Biochemist: An arginine sits among the hydrophobic strand residues of this site on a bacterial cyclase family protein. How does the minibinder meet it?

The target sequence is MLNRAVILDVARQIAGGKPDPLPPGFEVTGAHLDATAKAQGVEVKPGDSLLIRTGWGQYFSTDNAKFLGEQSPGPGQDAARWIIDHKVRLAGDDTATFEKRPAAYGKELFSVHMMLLADSGIYIMENANLEPVGDAKVGVALLVVTPLKIEGATGSALRVLALA

The starting binder is MIEAEIEVPATDNPYEDGDNIADAIEKYFKERGVLVVELSGTIDPDPEDLFDFNKPEDGYYVFKIKL

The two are predicted to dock like this:
């Protein structure tokens, strides 16, 4: 896949320009996406890929138990509607689950996955390393995804490049 | 503005082809002063439908890229 990507550094927007991760359990909303896009001077267009930096990826190497824990920040249902309404092709972030943990509004597990994958045919990218693009303050890139067809395999990451 | 035409030899191994494509694109744009960052990550569902890289008839993938 070669596709235009918008990188929204929500963590940096909330932290007043600092790279600090979003707090545990922080719900990324459509209002956060709008405010971040405005602050970065970028626009999400129909057919774009969207990458949301939560900063949670900092814990991947420094505190992996926290990274995989049940309190990662991420999109909830409000942000999922925003993504659908903007006709996003692929939505990704820097967490293991993409969507906020614990699940919003009680016991509804994977509601964001259902809204994007099953109902809207929008791909989800998880575990993206967004710290280098966050540090470089990249708002728009060409996303390059090369095929990794491994049925039943658990260990091969996709080759994912951002050109900016 | 950079307009690129990048040719990549095809193999009989789609994983080798994927790596060769990524390496060729990365090299081309790095040599021209473009920032290239490898993100890593996983995609759900199986991303087969995201790959427009059909097997070429003449043994080469051709990428026309405008930045």
């Amino acid at each position: 896949m070669l596709n235009r990507a918008v990188i929204l550094d929500v963590a940096r927007q909330i932290a007043g320009g600092k790279p600090d991760p979003l707090p545990p359990g922080f719900e990324v909303t459509g209002a956060h996406l709008d405010a971040t896009a405005k602050a970065q001077g970028v626009e999400v267009k129909p057919g774009d890929s969207l990458l949301i930096r939560t900063g949670w990826g900092q814990y991947f190497s420094t505190d992996n138990a926290k990274f995989l824990g049940e309190q990662s920040p991420g999109p909830g249902q409000d942000a999922a509607r925003w993504i659908i309404d903007h006709k996003v092709r692929l939505a990704g972030d820097d967490t293991a689950t993409f969507e906020k943990r614990p699940a919003a509004y009680g016991k509804e597990l994977f509601s964001v996955h259902m809204m994007l994958l099953a109902d809207s045919g929008i791909y989800i990218m998880e575990n993206a390393n967004l710290e280098p693009v966050g540090d470089a303050k990249v708002g728009v890139a060409l996303l390059v995804v090369t095929p990794l067809k491994i049925e039943g395999a658990t260990g091969s990451a996709l080759r994912v490049l951002a050109l900016a | 503005m950079i307009e690129a035409e990048i040719e990549v030899p095809a193999t009989d191994n789609p994983y080798e082809d994927g790596d060769n494509i990524a390496d060729a694109i990365e090299k081309y744009f790095k040599e021209r002063g473009v920032l290239v960052v490898e993100l890593s990550g996983t995609i759900d569902p199986d991303p087969e439908d995201l790959f427009d890289f059909n097997k070429p008839e003449d043994g080469y993938y051709v990428f026309k890229i405008k930045l």

Structural biologist: Binder D19, D23 and E38 form salt bridges with that arginine, target R159. The binder's first helix lies against the target, while its second strand pairs with the target's backbone. All structures and binding effects discussed here are computed, not measured.

Biochemist: What does the first candidate, D49F, do?

Structural biologist: Predicted binding is about the same. In this binder loop, aspartate only grazes target Y123, whereas phenylalanine rests against it, to no evident benefit. The starting design remains the current lead.

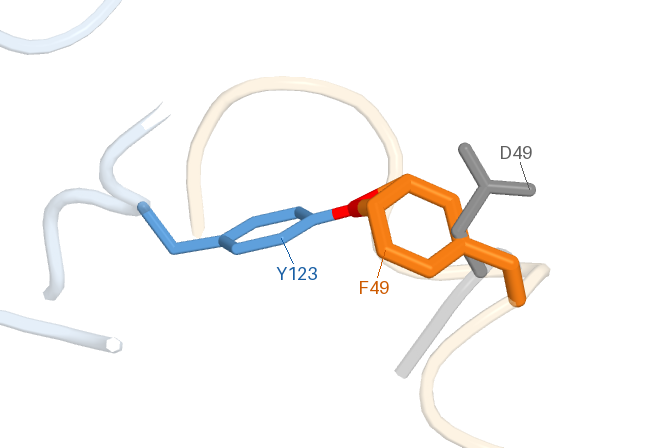
D49F beside target Y123, with the old side chain gray, the new one orange and target residues blue. Here and below, any dashes link polar atoms that lie close in one sampled model; the text goes by what most predictions agree on, which may be fewer bonds.

Biochemist: And L39W/T42N?

Structural biologist: It comes out level in the prediction and is not kept. On the second strand, tryptophan reaches target L51 and M125 but gives up L130 and a backbone hydrogen bond to N129. Binder N42 preserves the backbone bond to target E126.

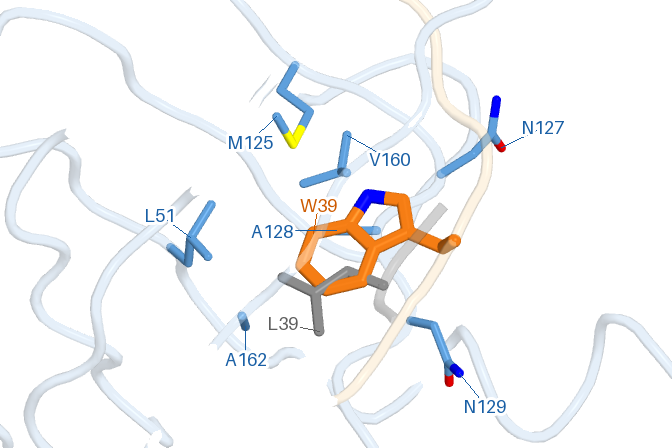
L39W among target L51, M125, N129 and V160.

Biochemist: What about V37T?

Structural biologist: The model sees little difference, so the current lead stands. Threonine, shaped like valine, keeps the strand's backbone bond to target A162 and its contact with P132, though not with V133.

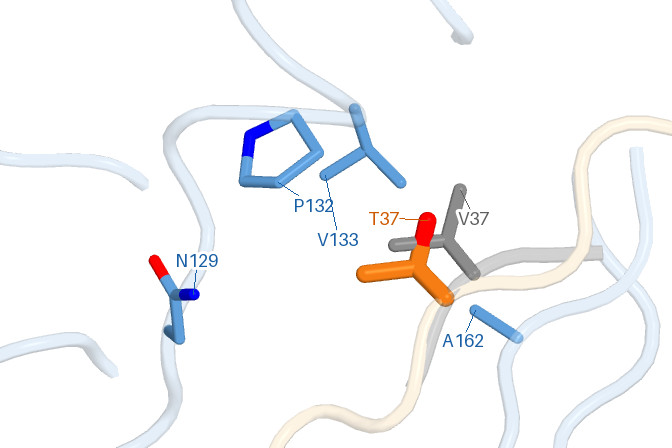
V37T near target P132, V133 and A162.

Biochemist: How does V34F/F51M fare?

Structural biologist: Expected binding hardly moves, and neither loop mutation is retained. Binder F34 settles against target A164, which valine only brushed. Methionine keeps target P147 but loses the old ring's contacts with V145, T146 and L158.

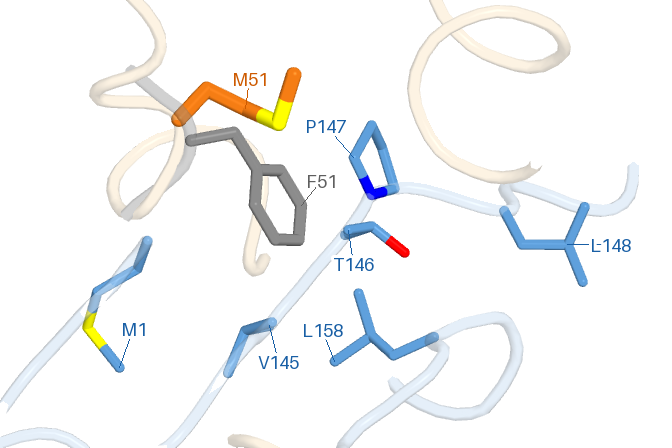
F51M with target V145, T146, P147 and L158.

Biochemist: And L39Q/L50I?

Structural biologist: This candidate is predicted to bind more weakly and is dropped. Glutamine loses target L130 and A162, and placing an amide in hydrophobic surroundings may be costly. Binder residue 50 also leaves target M1 and Y123 for T146, P147 and L158, so either mutation could be responsible.

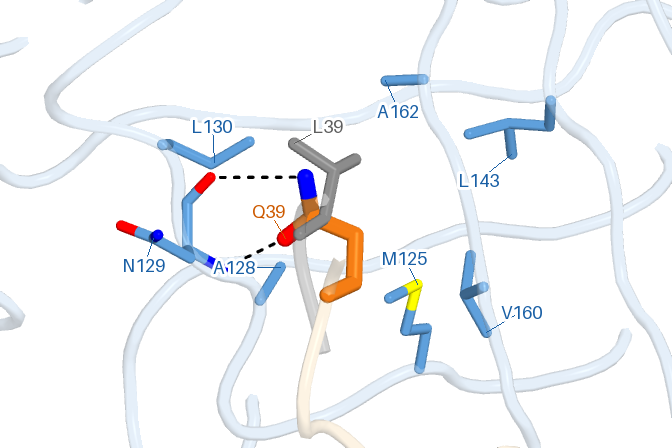
L39Q among target M125, N129, L130 and V160.

Biochemist: What happens with E38D?

Structural biologist: Predicted binding holds steady, and the current lead stays. The shorter acid still touches target L161 but loses the salt bridge to R159, suggesting that this bridge is dispensable.

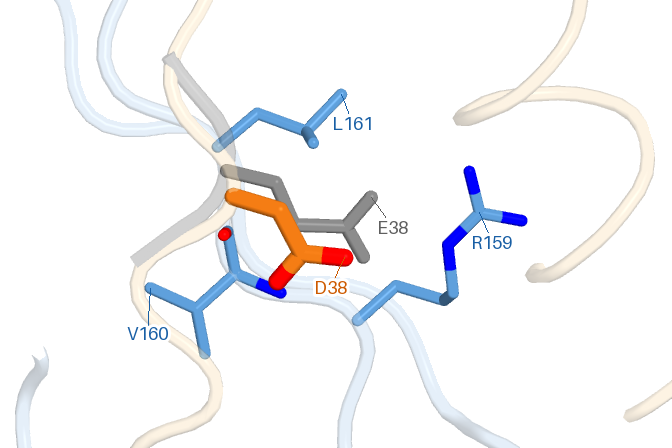
E38D beside target R159, V160 and L161.

Biochemist: And F51P?

Structural biologist: It ties in the prediction and is set aside. Proline meets target Y123 instead of the patch around P147, and binder L50 loses its backbone bond to target M1. The loop seems to tolerate different arrangements.

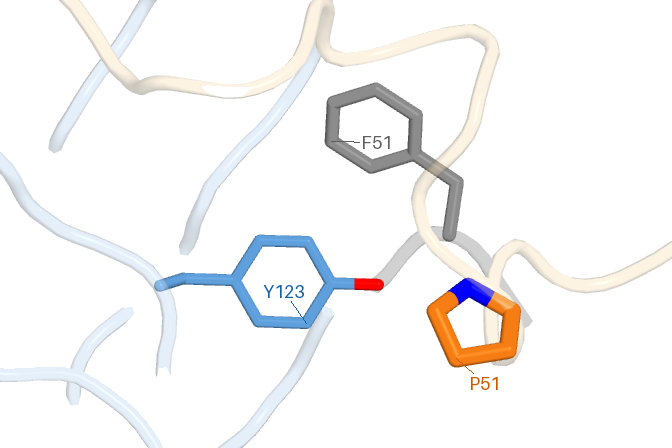
F51P near target Y123, with the old binder laid onto the new pose.

Biochemist: What about V34A/D49E?

Structural biologist: By the model, it is about as likely to bind, so nothing is adopted. Alanine, like valine, only skims target A164. Glutamate turns a marginal contact with target Y123 into a hydrogen bond, while binder L67 loses target L142.

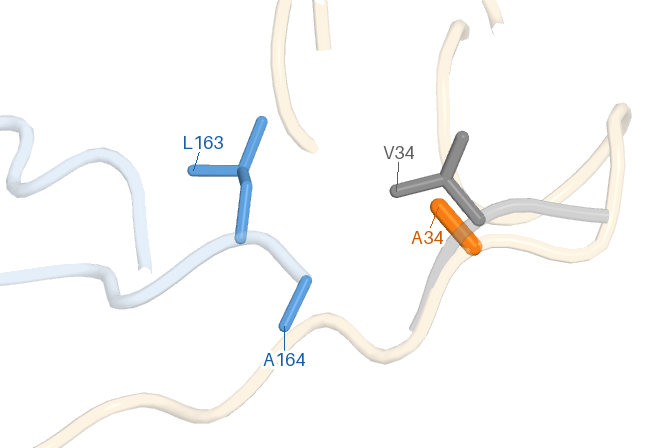
V34A beside target L163 and A164.

Biochemist: How does F53E do?

Structural biologist: Computed binding is essentially unchanged, leaving the current lead in place. This loop residue trades packing against target M1, L2 and T146 for a salt bridge with R89, perhaps an even exchange.

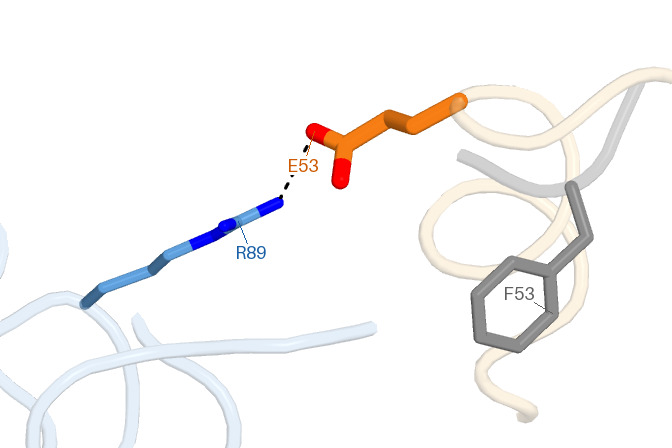
F53E and target R89, with the old binder superimposed on the new pose.

Biochemist: And I43P?

Structural biologist: It is predicted to bind more tightly and becomes the current lead. Isoleucine, on the second strand, contacted target L90, Y123, M125, V145 and L158. Proline keeps L158 and lies against S156 and A157, while binder T42 gains a hydrogen bond to target N127. Its ring may hold the backbone in a shape that suits this surface.

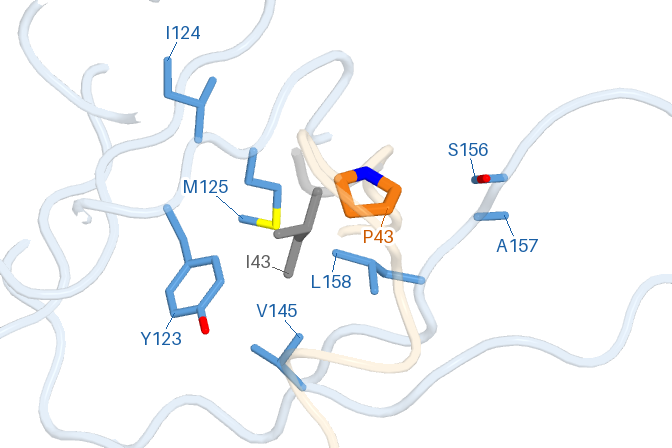
I43P among target Y123, M125, S156, A157 and L158.

Biochemist: On that background, what does A22Y/L39M do?

Structural biologist: The pair is predicted to diminish binding and is discarded. Tyrosine extends from target R159 to V160 and L161, while binder E26 loses a salt bridge to R159, possibly through crowding along the helix. Methionine gains target L51 but loses V133, A162 and the backbone bond to N129. Their effects cannot be separated.

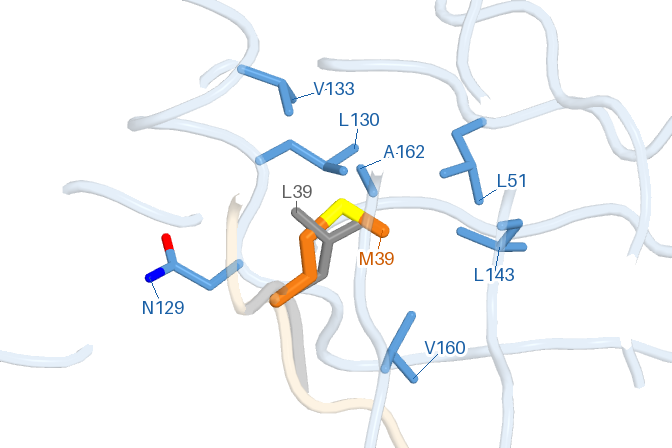
L39M with target L51, N129, V133 and A162.

Biochemist: And E38S/L39F?

Structural biologist: It comes out ahead in the prediction, and both mutations join the current lead. Serine largely lets go of target L161. Phenylalanine exchanges target V133 and A162 for A128 and L130, keeping the backbone bond to V160 but not to N129. The ring may fill this hydrophobic recess better, though the pair alone cannot establish that.

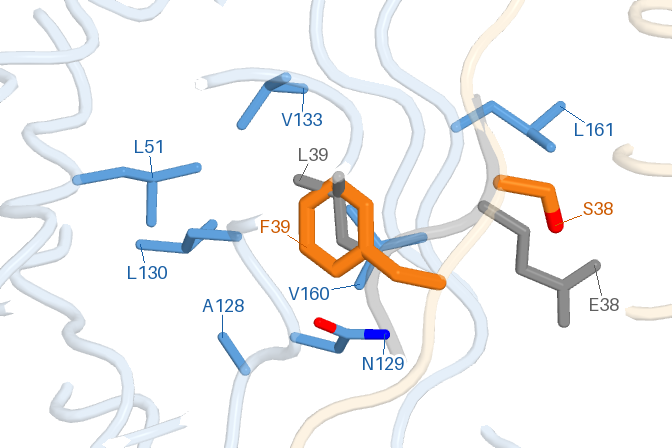
E38S/L39F among target A128, L130, V160 and L161.

Biochemist: What about P14I/T42S?

Structural biologist: This candidate is more likely to bind, by the model, and takes over as the current lead. Direct contacts do not explain why: helix residue 14 still just grazes target P147, and serine keeps threonine's bonds to target E126 and N127. Elsewhere, binder D19 and S40 gain backbone hydrogen bonds with target R159 and N129, respectively, so the binder may seat better.

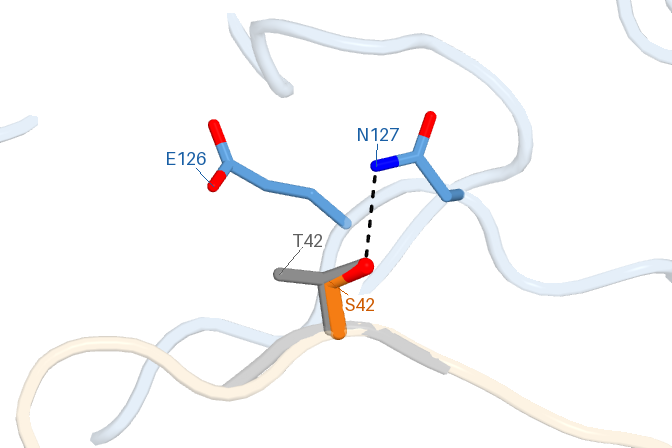
T42S beside target E126 and N127.

Biochemist: And Y15A/F53D?

Structural biologist: It is predicted to bind far more weakly and is rejected. The helix tyrosine lay against target P147, L148 and K149, a patch alanine scarcely reaches. Aspartate swaps target M1 for a salt bridge with R89. Since the similar F53E was neutral earlier, losing tyrosine is the likelier cause, though it is not isolated.

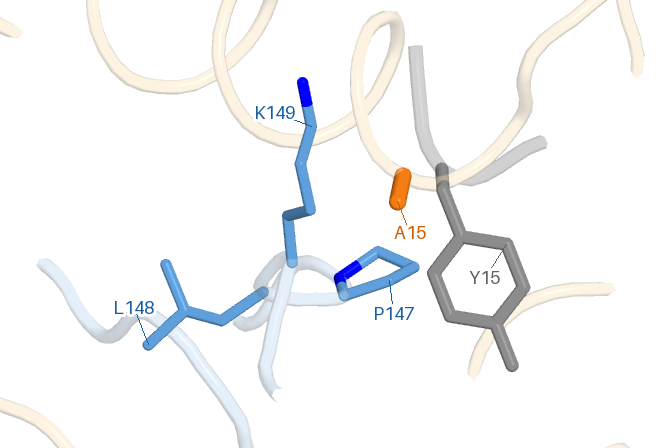
Y15A beside target P147, L148 and K149.

Biochemist: What does the reversion S38E do?

Structural biologist: Predicted binding stays about level, so serine remains. Glutamate bridges to target R159 and restores packing against L161, while binder G18 and D19 lose backbone hydrogen bonds. This points to L39F as the source of the earlier E38S/L39F gain.

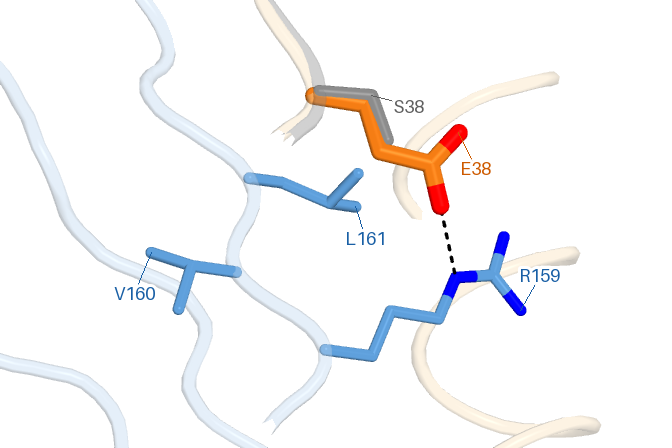
S38E near target R159, V160 and L161.

Biochemist: And D44H/F63H?

Structural biologist: It falls behind in the prediction and is not kept. Binder H44 replaces a like-charge approach to target E126 with a hydrogen bond, and H63, on the third strand, brushes target L2 where phenylalanine had no steady contact. However, binder G18 and S40 lose backbone bonds to target T146 and N129, which may outweigh that relief.

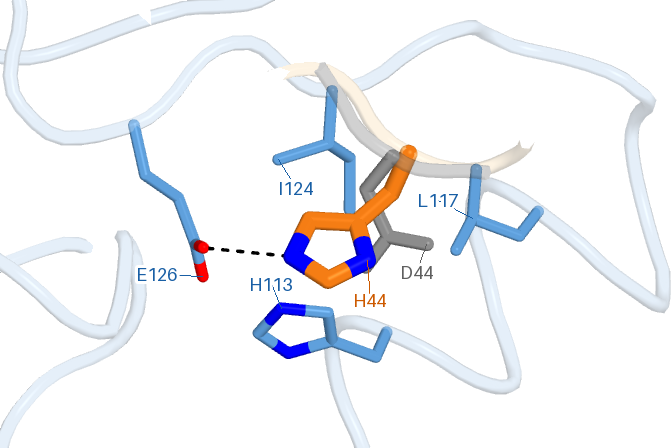
D44H among target H113, L117, I124 and E126.

Biochemist: Which design is best overall?

Structural biologist: The one carrying P14I/E38S/L39F/T42S/I43P, which comes out far ahead of the start in the prediction, with a confidently modelled interface.

Its sequence is MIEAEIEVPATDNIYEDGDNIADAIEKYFKERGVLVVSFSGSPDPDPEDLFDFNKPEDGYYVFKIKL

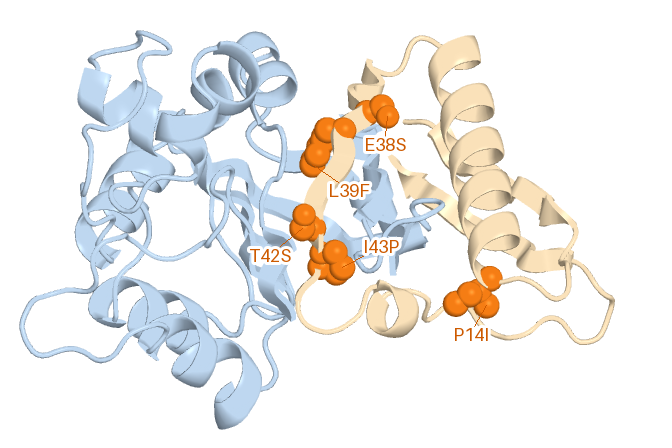
The final complex, with the target pale blue, the binder pale orange and side chains that differ from the start as orange spheres.

Biochemist: So what does this target want from a binder?

Structural biologist: The predictions favor a strand that pairs with the target's backbone along binder positions 35 to 44, with proline at 43 and, probably, phenylalanine at 39 against target L130 and V160. On the binder's helix, they favor keeping aromatic Y15 against target P147 to K149, acids at 19, 23 and 26 around target R159, and hydrophobic I25 and F29 against target L163. Binder I14 and S42 are supported only as a pair, while positions 34, 37, 38, 49, 51 and 53 tolerate some variation.

They argue against trimming binder Y15, and against glutamine or methionine at 39, a bulky residue at 22, isoleucine at 50 or histidines at 44 and 63, though each warning rests on paired mutations. An added side-chain contact or salt bridge is often not enough to boost predicted binding.